# Mutating a minibinder against a Skp1-related protein

Our target is a Skp1-related protein from Caenorhabditis elegans. Its site is mostly helical, a stretch of hydrophobic side chains bordered by charged residues and loops.

The target sequence: MSSEEQDVKIVTSDDVEFIVSPKIANQSKLLADFVVLNQREPIPLKNVTSEIFKKVIEWCEYHAEDIPKPPDNVEEKRTDDIGEWDVEFLKVDKGTLFELVLAATYLDIKGLFNVTCKSIANSIKGKSPEEIRAVFNLGNETNME

We start from a 63-residue minibinder that lays two helices across the site: MSLKERSLKRVRENERELREYFMYAFENSSDGSPETFAAIFELLFRIRSRMRERRKARMELLQ

Computed backbone of the complex, before any changes:
């Protein structure tokens, strides 16, 4: 009996099922644990909506063939080194950006967490205190599709 | 190191990383006022609080 990699089934907080390939699931340290297990039930992701999970999958699909990045031993943390595709990917409303960093935390996706943090930091550069508080938009998350 | 201990270590690393990016952005583009500094830390604190909630939920899923 060998451990074979299998698709991972999950269900989002709004009851939408996803089937996630091993190549995608292995980018998430949470989901990677389930790639070699026999699942009887979808894994409940109670803190991630299907809308946000779709964006997580999109990011993972684009980066699936990436060469592993060097360790975070750089002398200076920079926020101006986000790749062009990631910049476009993160052109979303602030509520979605916030949910993406939370999803990356929950799913333990290092690359997504890193670029999302940089994007949030960039959104507060040069802003007034009032503008910075509005980045989070307390109580109103408007999606201007 | 146990799974719980590794998870807590990762939480602290993520929080430090977020703080460091925020401080970089503040130092390079803000007016340096106490009010701006306070607003940045208020935002950071709110994000950190929500990240900790997600981490707890992850630990519950894993046991």

Each candidate carries one mutation, made on the best design so far. All the structures and binding effects here come from computation, not measurement.

## R55K

We begin on the binder's second helix, where Arg55 grazes target Thr105 and Asp108. Changing it to lysine is predicted to be neutral, so we keep the starting design. Lysine rests against Thr105 and preserves the charge, which is probably why little changes.

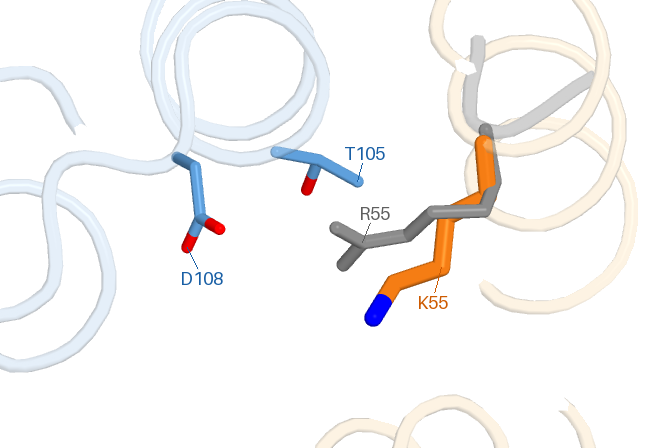
R55K beside target Thr105 and Asp108, with the old side chain gray, the new one orange and target residues blue. These views use one predicted model apiece and draw its polar contacts as dashes; a bond that most other predictions lack is treated as absent in the text.

## A39V

On the same helix, binder Ala39 sits against target Pro129, Ile132 and Arg133. With valine, predicted binding is about the same, and alanine stays. Valine meets the same partners, while binder Glu42 loses its salt bridge to Arg133, perhaps offsetting the extra hydrophobic surface.

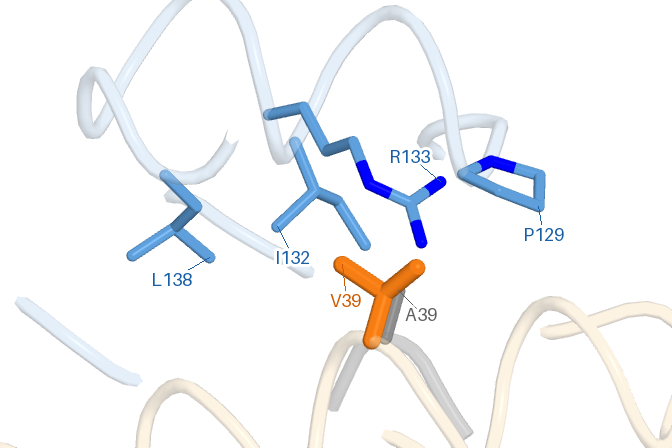
A39V among target Pro129, Ile132 and Arg133.

## I47L

Two turns along, binder Ile47 touches target Phe98. Leucine is expected to bind about equally well and is not carried forward. It contacts target Val101 instead, apparently trading one hydrophobic partner for another.

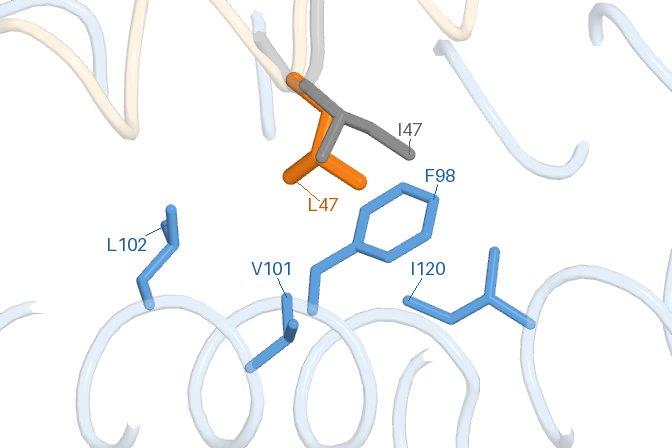
I47L with target Phe98, Val101, Leu102 and Ile120.

## L43V

Between those positions, binder Leu43 leans on target Phe136. Shortening it to valine makes no appreciable difference to predicted binding, so leucine remains. Valine reaches both Phe136 and target Ile132, suggesting that a smaller hydrophobic residue can serve here.

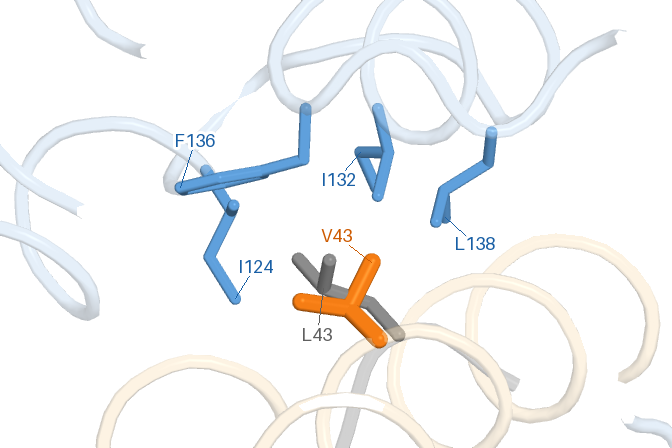
L43V near target Ile124, Ile132 and Phe136.

## F22L

Over on the first helix, binder Phe22 lies against target Ile120, Ala121 and Ile124. The leucine candidate is predicted to bind more tightly and becomes the best design so far. Leucine keeps only Ala121, while binder Ala25 now reaches Ile124. Removing the rigid ring may let the helix settle more comfortably, though the contacts alone do not explain the gain.

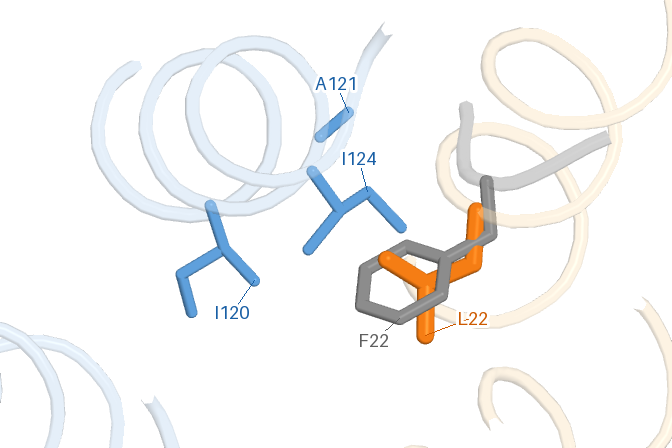
F22L facing target Ile120, Ala121 and Ile124.

## T36A

With Leu22 in place, we turn to binder Thr36, on the second helix, which brushes target Lys127, Pro129 and Ile132. Alanine here is predicted to be deleterious, and we keep threonine. Alanine still skims Pro129 and Ile132, but not Lys127. Such faint contacts offer no clear explanation.

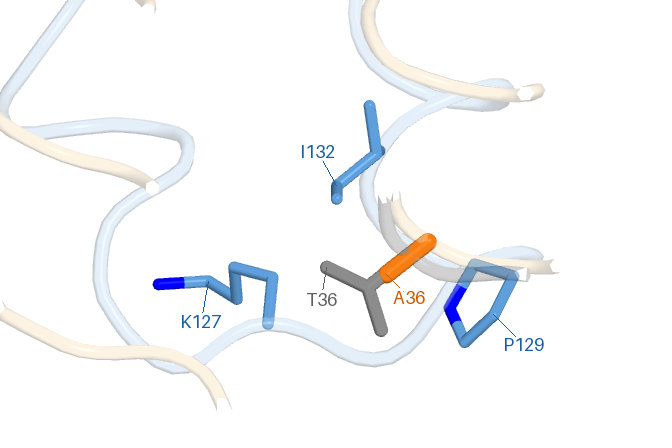
T36A near target Lys127, Pro129 and Ile132.

## N14I

Binder Asn14, on the first helix, rests on target Phe113. The isoleucine candidate is expected to be a much weaker binder and is dropped. Yet isoleucine keeps Phe113 and adds target Thr105. Its branching close to the backbone may fit poorly, but the contacts do not reveal the cause.

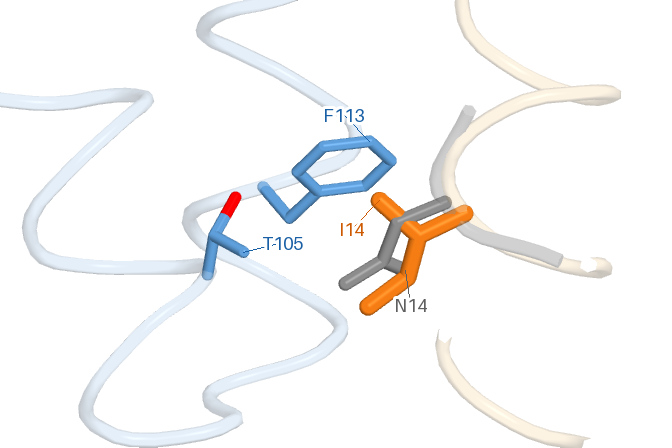
N14I beside target Thr105 and Phe113.

## A39V with Leu22

Valine returns at binder position 39, where alanine still touches target Pro129, Ile132 and Arg133. The mutation is again predicted to be neutral and is set aside. Those partners remain, and binder Glu42 again loses its salt bridge to Arg133, consistent with the same trade-off.

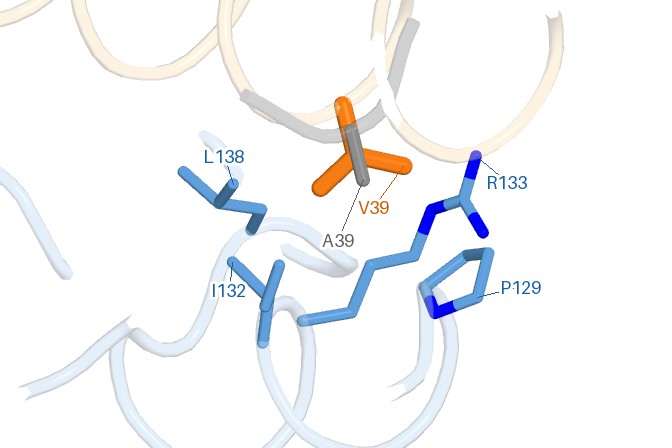
A39V with target Pro129, Ile132, Arg133 and Leu138.

## R46V

On the second helix, binder Arg46 only just reaches target Phe136. Valine leaves predicted binding essentially unchanged, so arginine stays. Valine makes glancing contact with target Phe98, and neither side chain appears to contribute much in this design.

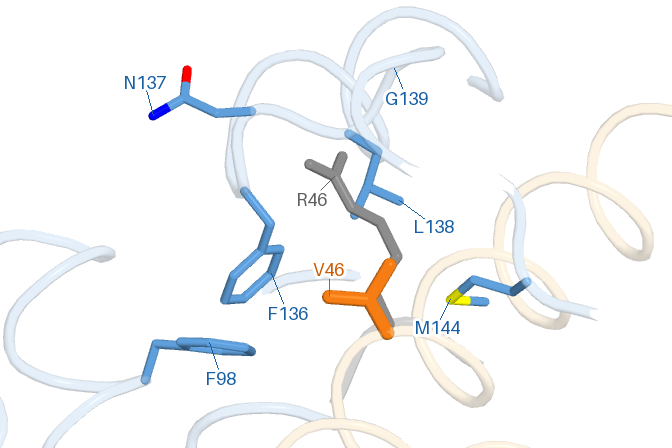
R46V near target Phe98, Phe136 and Leu138.

## N14F

Back at binder Asn14, next to target Phe113, the replacement is now phenylalanine. The predicted effect is neutral, and we retain asparagine. The ring touches target Thr105, Asp108, Lys110 and Phe113. It may fit better than isoleucine, while covering charged groups could cancel the benefit of added packing.

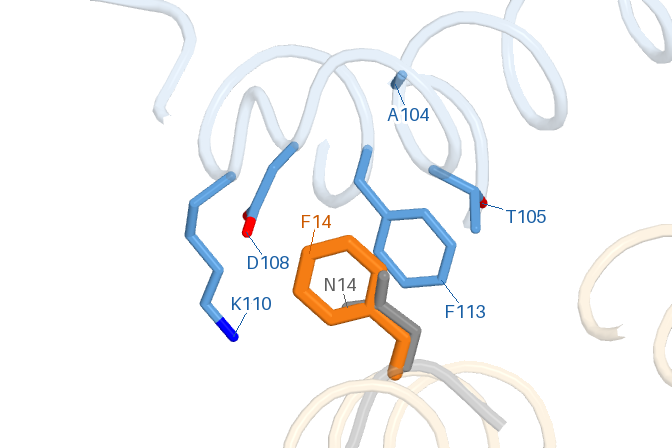
N14F among target Thr105, Asp108, Lys110 and Phe113.

## R10D

One turn earlier, binder Arg10 forms a salt bridge with target Asp108 and lies against target Lys29, despite their like charges. With aspartate, the candidate is predicted to bind far more weakly and is discarded. Aspartate scarcely reaches Lys29, and the bridge is gone. That loss may unsettle the wider interface, since binder Leu22 also leaves target Ala121.

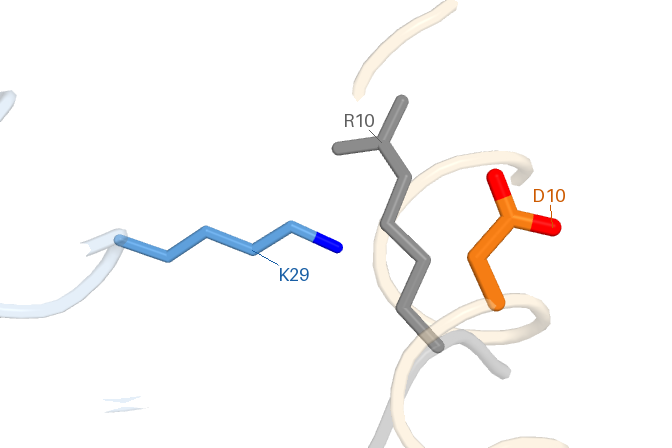
R10D near target Lys29, with the old binder superimposed on the new pose.

## E17D

Also on the first helix, binder Glu17 touches target Phe113 and hydrogen-bonds to target Asn114. Aspartate is predicted to be beneficial, and it joins Leu22 in the best design so far. It exchanges those contacts for salt bridges with target Lys77 and Lys110, while binder Asn14 gains a hydrogen bond to Lys110. The charge is the same, but a side chain one carbon shorter seems to place it better between the lysines.

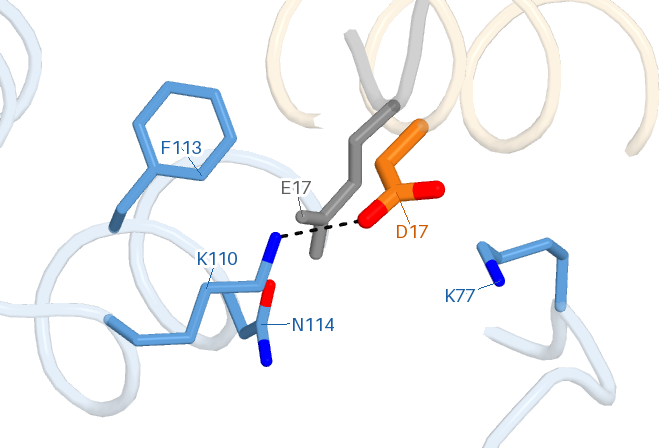
E17D with target Lys77, Lys110, Phe113 and Asn114.

## L22V

Binder Leu22, which contacts target Ala121, now shrinks to valine. We expect a weaker binder, so leucine stays. Valine still touches Ala121, but it is shorter and generally less favorable in a helix. Leucine may offer a useful middle size between valine and phenylalanine.

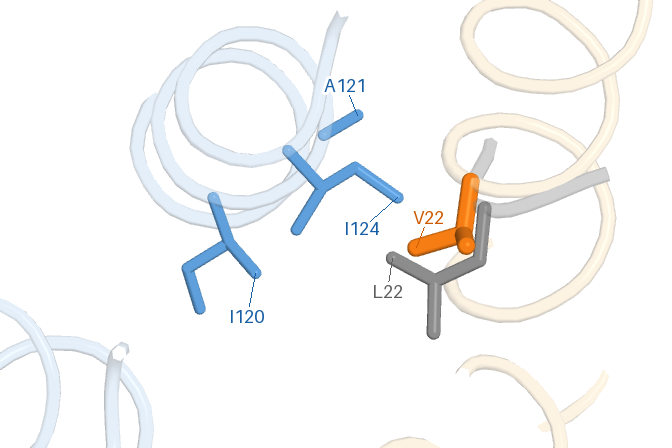
L22V facing target Ile120, Ala121 and Ile124.

## N14Y

Binder Asn14 now hydrogen-bonds to target Lys110 as well as touching target Phe113. Tyrosine is predicted to be deleterious and is not kept. It contacts target Thr105, Asp108, Lys110 and Phe113, with hydrogen bonds to Asp108 and the target backbone at Ile109 and Lys110. However, binder Arg54 and Arg58 lose their interactions with Thr105, so accommodating tyrosine may cost more than its new bonds return.

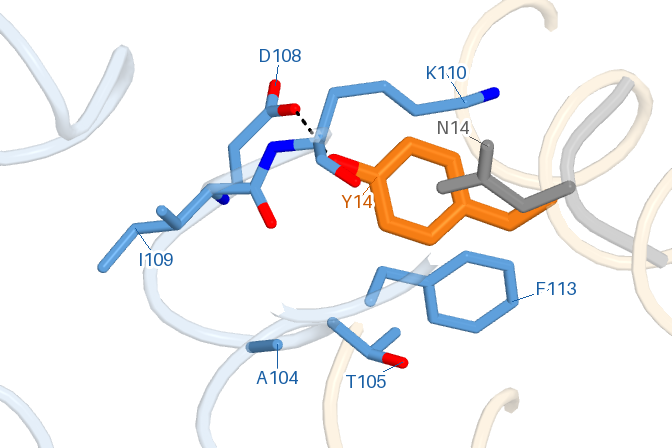
N14Y among target Thr105, Asp108, Ile109, Lys110 and Phe113.

## R50K

On the second helix, binder Arg50 lies along target Leu102. Predicted affinity hardly moves with lysine, so we keep arginine. The Leu102 contact persists, presumably because either residue supplies a long aliphatic stem.

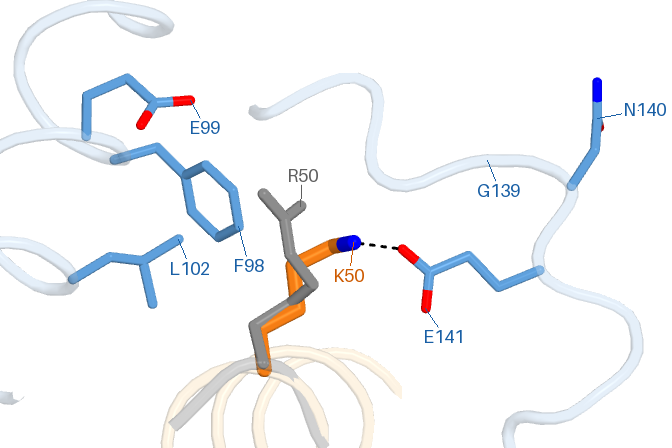
R50K near target Phe98, Glu99 and Leu102.

## R10D with Asp17

With Asp17 present, binder Arg10 still touches target Lys29 and pairs with target Asp108. Reversing its charge is predicted to weaken binding, and arginine remains. The new aspartate sits close to Asp108, likely turning attraction into repulsion.

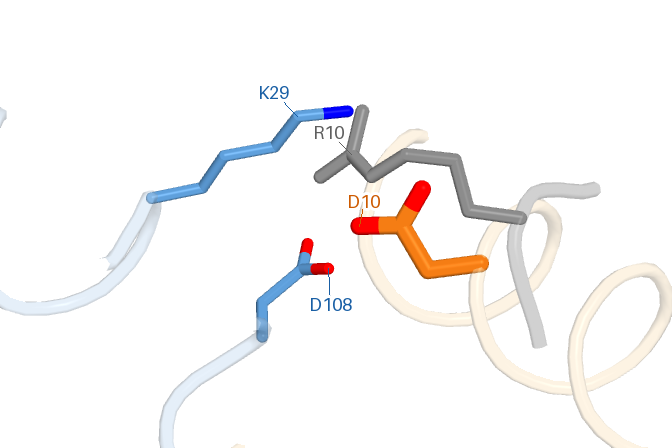
R10D beside target Lys29 and Asp108.

## F22L and E17D together

The overall best design carries F22L and E17D, and it is predicted to bind much more tightly than the start, with a confidently modelled interface.

Its sequence: MSLKERSLKRVRENERDLREYLMYAFENSSDGSPETFAAIFELLFRIRSRMRERRKARMELLQ

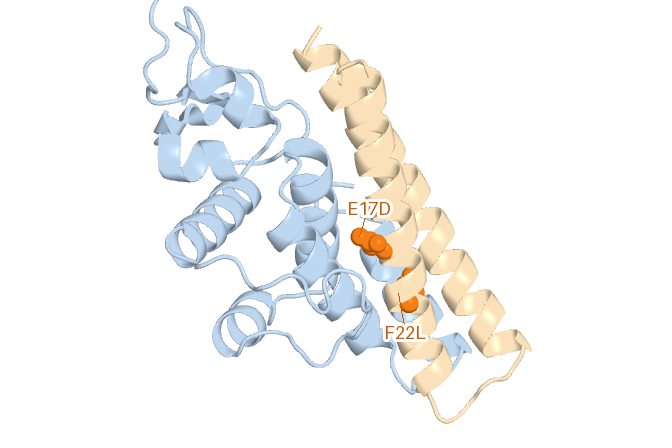
The whole complex, with the target pale blue, the binder pale orange and the F22L and E17D side chains as orange spheres.

So what does this target want? On the binder's first helix, the predictions favor well-placed charges: arginine at 10 for target Asp108, and a short acid at 17 between target Lys77 and Lys110. They prefer leucine at 22, against target Ala121, to either phenylalanine or valine. At 14, nothing tried improves on small, polar asparagine. Binder Tyr21 and Tyr24 cover the target loop around Arg78, though neither is tested here.

On the second helix, the models place hydrophobic residues at 39, 40, 43, 47 and 51 against a target surface that includes Phe98, Phe113, Ile132 and Phe136. Conservative swaps at 39, 43, 47, 50 and 55 are predicted to be neutral, as is valine at 46.

The predictions argue against aspartate at binder position 10, isoleucine or tyrosine at 14, and alanine at 36. Overall, they favor side chains of suitable size and charge over those that simply touch more of the target.